# Recognizing an Hpt domain-containing protein with a nanobody

A surface that mixes hydrocarbon with charge poses a double problem: a binder must cover the nonpolar side chains without stranding polar groups that give up their water. The site considered here, on an Hpt domain-containing protein from Streptosporangiaceae, presents such a mixture across a helix and a neighboring strand.

Target sequence: MKFRAEMGIAFEGDLALLEPHLDDLMEQLLAIEDADKAVEDPDITASLASGEAMISMFLDVADLPEAAQKLVAVVRSAIHAIGDGTPGWDELARAVHEQCMAVRPADQALVDA

Starting nanobody sequence: QVQLAETGGGLVQPGGARTLSCAASESIESLLIIGWYRQAPGKPRELVAEIFDDEPRPYGDSLKGRFTISRDNAANTVNLQMNNLAPEDTALYYCNAYKFDDYTLLQYWGQGTQVTVSS

The predicted pose of the binder on its target:
Amino acid sequence: MKFRAEMGIAFEGDLALLEPHLDDLMEQLLAIEDADKAVEDPDITASLASGEAMISMFLDVADLPEAAQKLVAVVRSAIHAIGDGTPGWDELARAVHEQCMAVRPADQALVDA
Amino acid sequence: QVQLAETGGGLVQPGGARTLSCAASESIESLLIIGWYRQAPGKPRELVAEIFDDEPRPYGDSLKGRFTISRDNAANTVNLQMNNLAPEDTALYYCNAYKFDDYTLLQYWGQGTQVTVSS
């Protein structure tokens, strides 16, 4: 079953570094998509002025709770994969756990749009 | 609206053990993902363990086999058993949980409990 999933994250620190760090985050999401057939079409929409981003994807999993678990695991894996080698990331990503998350059946998302 | 309260922190000697408890203001059976995080001074907050439904998931190779997360439905707590503690385990430990509100997952954090491992 396919679910539309999204997570909002807020960043703190030097927001001038946000855009290149979001590019690194997108690279990690694409690598996860290549490695995990359950993960499809990851995307990031960001407000650089406010330091906020929305991460979205489709997840092909059994049910809603599994989709929620998968969303969290994918985003956390991507954020941690950037980690140790990226200047300023630790300061910027400190708020990664703050968010609205939404997970719904993909056909339900099309009806609402 | 969900309030999380951590207990069980304190001073522990190296090699010692401690159990942290996270109590919720409503049934933990209504919470989807419950986890423990820690933050040491000068370090980012890191996930220690989480439980989804009844499936515990410890994080990090150095934490495997030392830290165990479990759900106690009768006490309405999620517990973190920590064994063979070392000074590098000194941190503020936070409870975290998610709950569905329709298709939205709302996130809740506790205030944290300090664990200090001293020589």

Numbering is sequential along each chain and follows no antibody scheme. All structures and effects on binding described here are computed, not measured.

At the outset, the binder's CDR1 and CDR2 meet the target helix, where binder Glu50 forms a salt bridge with target Arg76. CDR3 reaches both helix and strand, pairing with the backbone of target Met101 and Val103. Each step swaps binder residues in the baseline, the best design so far.

## Step 1: F100L

The CDR3 swap F100L is predicted to boost binding and becomes the baseline. Binder Phe100 lies against target Leu64 and Ala68, whereas leucine meets Leu64 and Pro65. Elsewhere, binder Leu32 and Ile33 gain contact with target Gln69, and binder Leu47 with target Arg76. The smaller side chain may let the nanobody settle more closely against the helix.

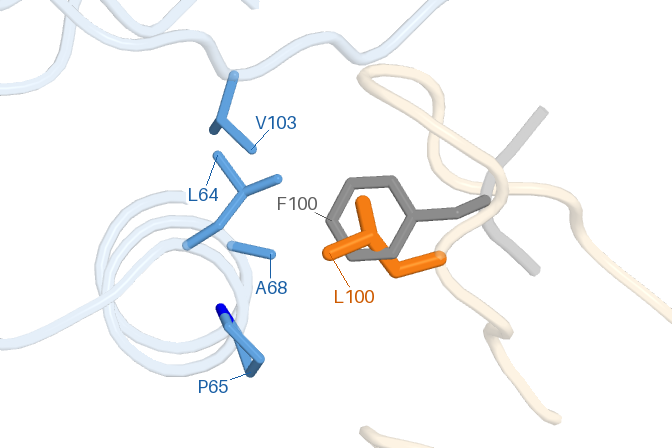
F100L near target Leu64, Pro65 and Ala68, with the old side chain gray, the new one orange and target residues blue. Each close-up shows one of several predicted models, with close polar atoms joined by dashes; a bond that most other predictions lack is treated as absent in the text.

## Step 2: R57L

With R57L in CDR2, the design is less likely to bind, by the model. Binder Arg57 only grazes target Ala73, and leucine finds no lasting partner. Binder Leu47 and Tyr59 also lose target Arg76, suggesting an indirect effect on how this edge sits. Arg57 stays.

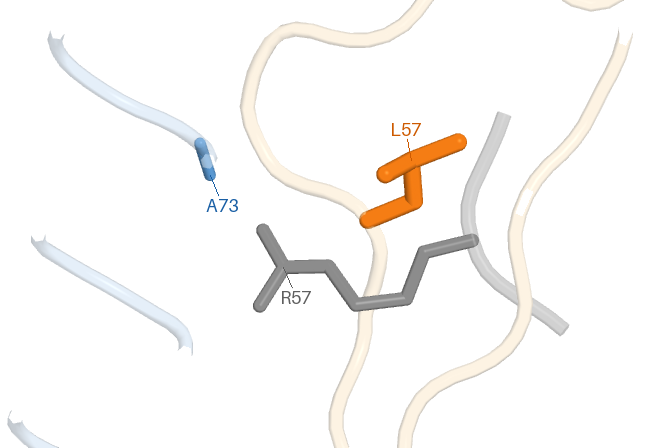
R57L beside target Ala73.

## Step 3: Y59Q and Y98Q

Together, Y59Q in CDR2 and Y98Q in CDR3 are predicted to diminish binding sharply. In the baseline, binder Tyr59 rests against target Arg76, while binder Tyr98 covers target Met101 and hydrogen-bonds to target Glu98. The double variant cannot be placed reliably on the target, and neither swap can be blamed individually. Both tyrosines stay.

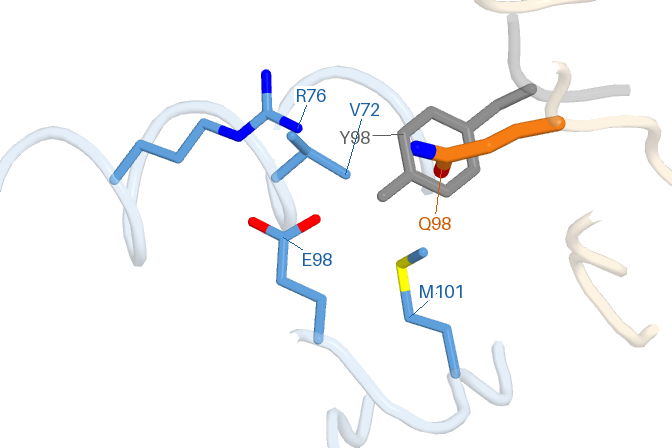
Y98Q among target Val72, Arg76, Glu98 and Met101.

## Step 4: L105S

L105S in CDR3 leaves the nanobody far less likely to bind, by the model, and is dropped. Binder Leu105 touches target Ala68 and Met101 and pairs with the Met101 backbone. With serine, no trustworthy arrangement emerges. Serine could supply the same backbone bonding, so the likely deficit is the missing hydrocarbon.

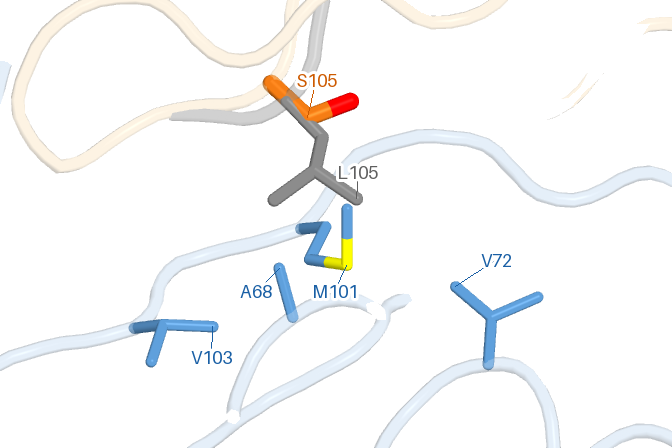
L105S near target Ala68, Val72, Met101 and Val103.

## Step 5: Y59G

Y59G leaves predicted binding essentially unchanged, and the baseline stands. Binder residues 59 and 47 both lose target Arg76, while binder Leu32 gains target Ala68 and binder Asp53 hydrogen-bonds to target Gln69. These gains may offset the missing ring.

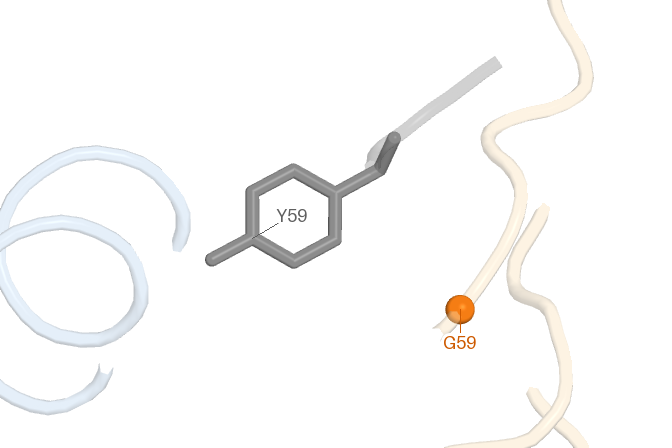
Y59G, with the old binder overlaid on the new pose and no target residue close enough to draw.

## Step 6: P58L

The model rates the CDR2 variant P58L more likely to bind, making it the new baseline. Neither proline nor leucine holds a steady contact with the target. Nearby, however, binder Asp53 hydrogen-bonds to target Gln69, binder Arg57 bonds to the backbone of target Ala73, and binder Tyr59 shifts from target Arg76 to His80. Removing proline's backbone constraint plausibly lets these neighbors adjust.

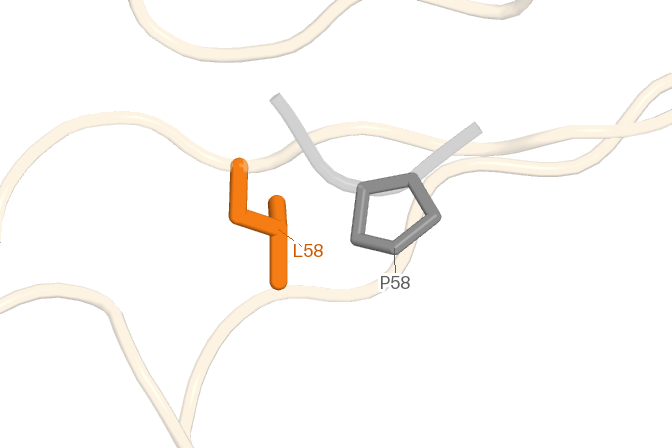
P58L, with the old binder overlaid on the new pose and no target residue close enough to draw.

## Step 7: Y59K

A predicted drop in binding follows Y59K, so it is set aside. Binder Tyr59 now lies against target His80 and Arg94, but lysine engages neither, and binder Asp53 loses its bond to target Gln69. A positive charge may be unwelcome near the target's arginines, although the lost ring contacts could be reason enough.

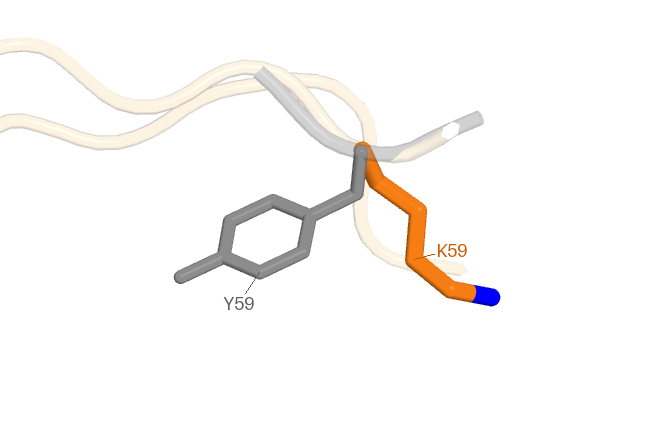
Y59K, with the old binder overlaid on the new pose and no target residue close enough to draw.

## Step 8: E50N

E50N in CDR2 is predicted to diminish binding greatly. Binder Glu50 lies alongside target Arg76 and forms a salt bridge with it. Asparagine is shorter and neutral, and the resulting complex has no dependable geometry. Charge, reach or both probably matter, and Glu50 stays.

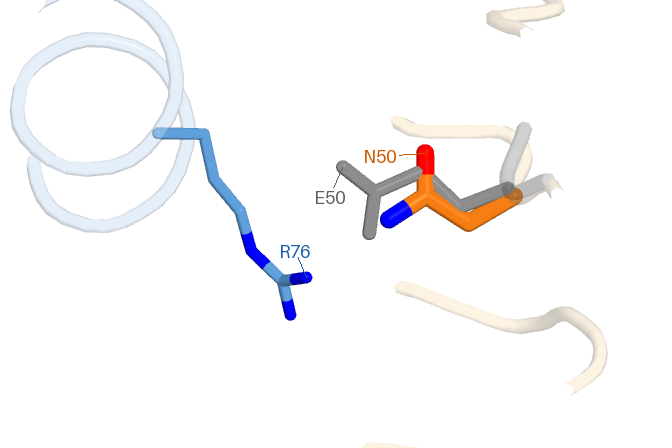
E50N near target Arg76, with the variant overlaid on the earlier design's pose.

## Step 9: Y59L

By the model, Y59L is much less likely to bind and goes no further. Leucine fails to keep the tyrosine's contacts with target His80 and Arg94. Binder Asp53 and Arg57 also lose their hydrogen bonds to the helix. Hydrophobicity alone apparently cannot replace the ring.

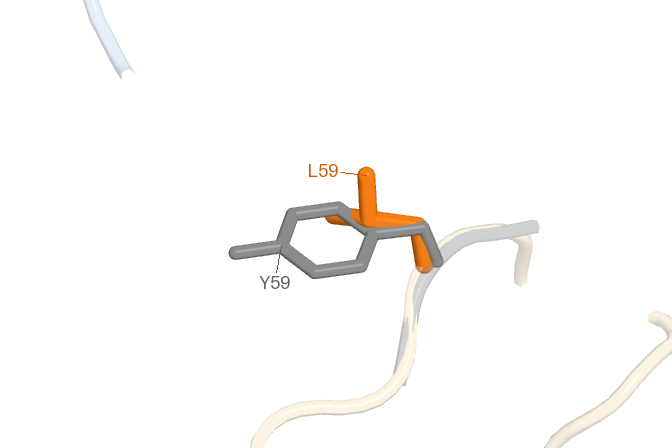
Y59L, with the old binder overlaid on the new pose and no target residue close enough to draw.

## Step 10: L105I

L105I is predicted to boost binding and joins the baseline. Like leucine, binder Ile105 touches target Ala68 and Met101 and pairs with the Met101 backbone, so the contacts do not explain the gain. Isoleucine's branching near the backbone may favor an extended conformation while preserving nonpolar bulk.

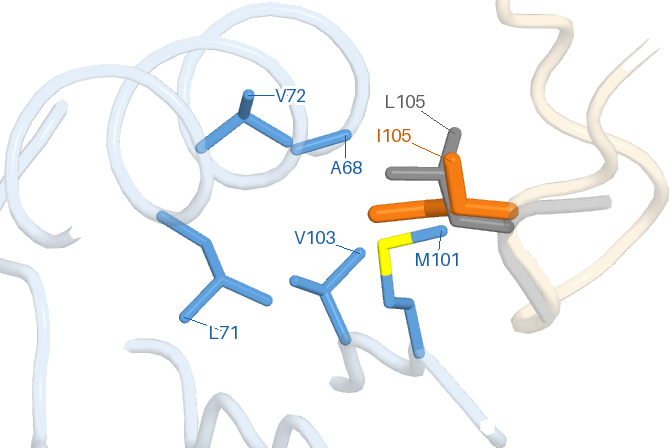
L105I among target Ala68, Leu71, Val72, Met101 and Val103.

## Step 11: Y103L and I105V

Combining Y103L and I105V in CDR3 makes binding less likely, by the model, and neither is kept. Binder Leu103 retains the backbone pairing with target Val103 but loses the tyrosine's contact with target Pro105 and hydrogen bond to target Gln108. Binder Val105 keeps isoleucine's partners with less bulk. Either reduction could be responsible.

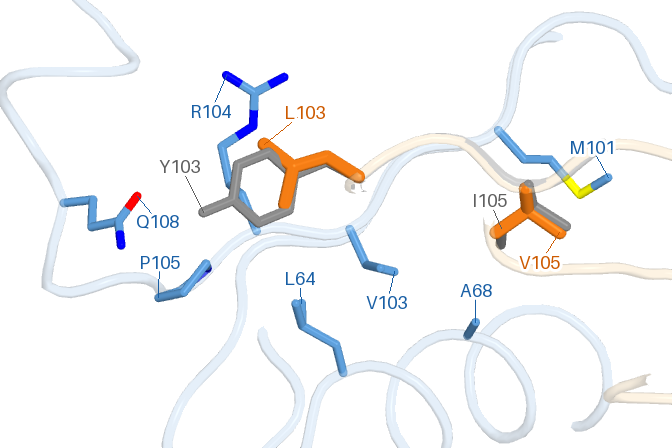
Y103L and I105V near target Leu64, Ala68, Met101, Val103, Pro105 and Gln108.

## Step 12: Y59I

Predicted binding falls steeply with Y59I, and the baseline holds. Binder Tyr59 here spans target Arg76 and His80, while isoleucine reaches only His80. A flat ring may suit these planar side chains, but given the earlier tolerance of glycine, lost contact alone does not explain so large a penalty.

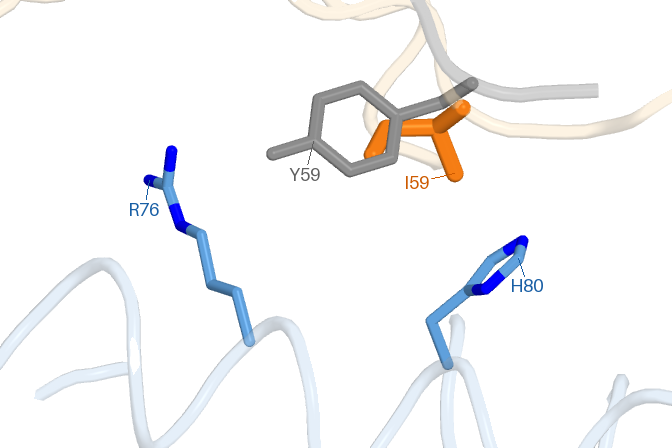
Y59I beside target Arg76 and His80.

## Step 13: Y98L and T104I

The CDR3 pair Y98L and T104I is more likely to bind, by the model, and both enter the baseline. Binder Leu98 keeps target Val72 but gives up the tyrosine's contact with target Met101 and hydrogen bonds to target Arg76 and Glu98. Binder Asn96 now bonds to Arg76, perhaps compensating, while binder Leu32 and Asp53 lose their bonds to target Gln69. Binder Ile104, like threonine, merely brushes target Met101 and Ala102. The benefit cannot be assigned to either swap.

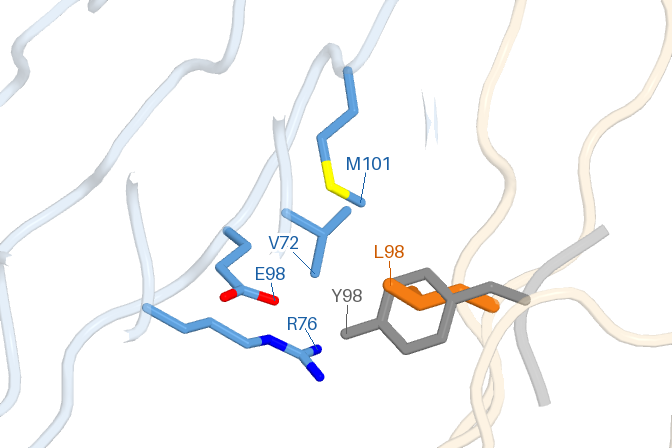
Y98L among target Val72, Arg76, Glu98 and Met101.

## Step 14: F52H and Y59S

F52H and Y59S, both in CDR2, are predicted to diminish binding severely and are discarded. Binder Phe52 covers target Gln69 and Ala73; histidine adds a hydrogen bond to Gln69 but loses Ala73. Binder Ser59 trades ring contact with target His80 for a hydrogen bond involving backbone. The new polar bonds seem not to repay the lost coverage, though the swaps' effects cannot be separated.

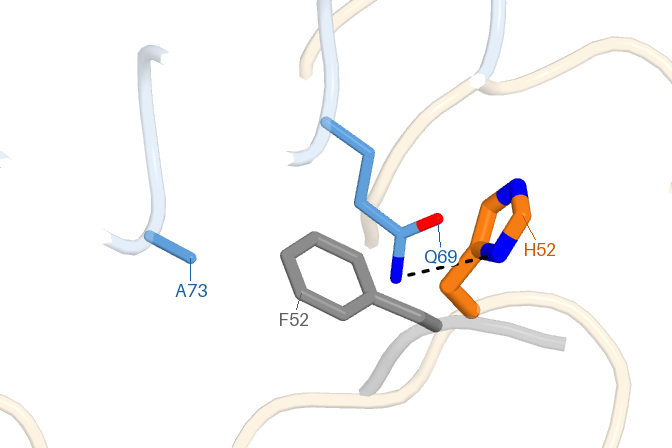
F52H beside target Gln69 and Ala73.

## Step 15: I33L

The CDR1 variant I33L is about as likely to bind as the baseline, by the model. Both isomers rest against target Val72, suggesting that this nonpolar contact tolerates either branching pattern. Ile33 is retained.

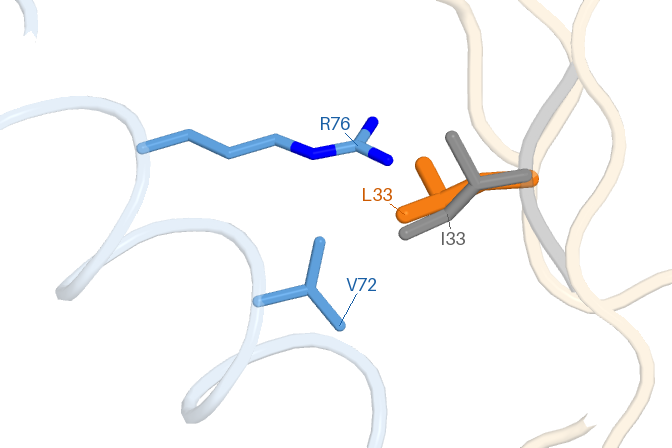
I33L near target Val72 and Arg76.

## Step 16: L100W

L100W brings a large predicted loss of binding and is not adopted. Binder Leu100 nestles against target Leu64, Pro65 and Ala68, whereas tryptophan retains only Leu64. Since leucine also outperforms phenylalanine, this spot appears to suit a compact aliphatic group better than a bulky ring.

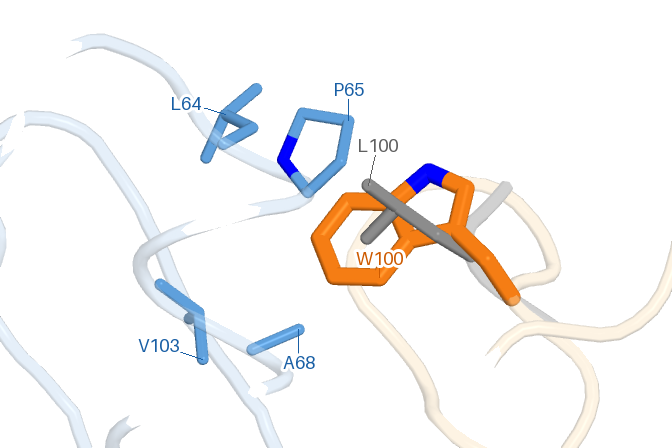
L100W near target Leu64, Pro65, Ala68 and Val103.

## Step 17: L32S and F52Q

With L32S in CDR1 and F52Q in CDR2, predicted binding holds roughly steady, and the baseline stands. Binder Ser32 replaces leucine's contacts with target Ala68 and Gln69 by a backbone hydrogen bond to Gln69. Binder Gln52 keeps Gln69 but loses target Ala73. New framework contacts, including backbone pairing between binder Leu47 and target Arg94, may make up the difference.

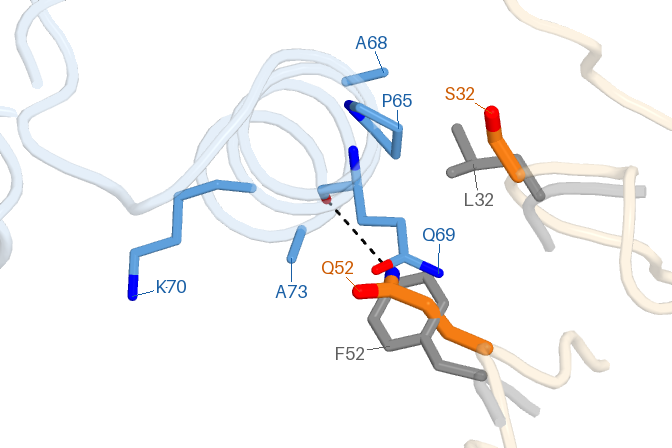
L32S and F52Q near target Pro65, Ala68, Gln69 and Ala73.

## Step 18: L98H

L98H is predicted to diminish binding, so leucine stays. Binder Leu98 sits against target Val72, but histidine only skims Val72, Arg76 and Met101, and binder Asn96 loses its bond to Arg76. The polar ring probably covers the valine poorly without forming compensating hydrogen bonds.

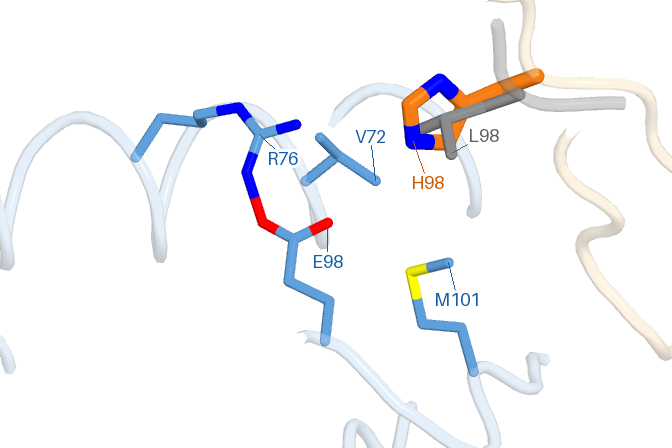
L98H among target Val72, Arg76, Glu98 and Met101.

## The resulting design

The best design is the baseline from step 13, carrying P58L, Y98L, F100L, T104I and L105I. By the model, it is far more likely to bind than the starting nanobody, and its interface is predicted with confidence.

Final nanobody sequence: QVQLAETGGGLVQPGGARTLSCAASESIESLLIIGWYRQAPGKPRELVAEIFDDEPRLYGDSLKGRFTISRDNAANTVNLQMNNLAPEDTALYYCNALKLDDYIILQYWGQGTQVTVSS

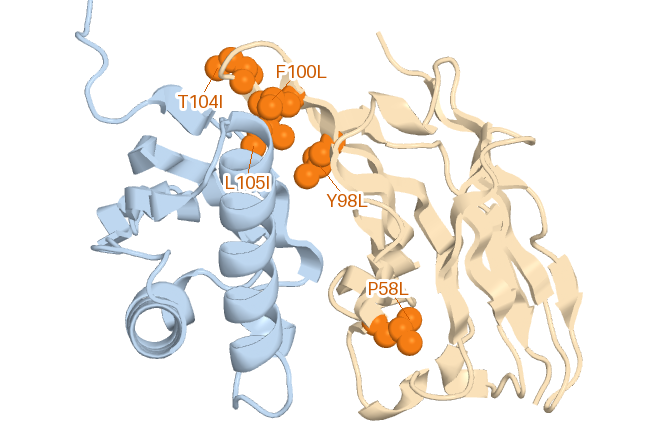
The whole final complex, with the target pale blue, the binder pale orange and side chains that differ from the start as orange spheres.

## What this target asks of a binder

The predictions favor medium-sized aliphatic side chains over the target's nonpolar patches: binder Leu100 against Leu64, Pro65 and Ala68; binder Ile105 against Ala68 and Met101; and binder Leu98, with isoleucine or leucine at 33, against Val72. The favored designs also preserve CDR3's backbone pairing with target Met101 and Val103, and keep binder Tyr103 along the strand, although that tyrosine is never swapped alone.

At target Arg76, the model favors the salt bridge from binder Glu50, accompanied in the final design by hydrogen bonds from binder Tyr37 and Asn96. In CDR2 it prefers Arg57, Leu58 and Tyr59, the last beside target His80. Binder positions 32 and 52 appear more forgiving, at least when changed together to serine and glutamine.

The predictions argue against bulky rings at binder position 100, serine at 105, histidine at 98, asparagine at 50, leucine at 57, and lysine or branched aliphatic residues at 59. They favor hydrocarbon sized to each patch, with the charge pairing at target Arg76 left intact.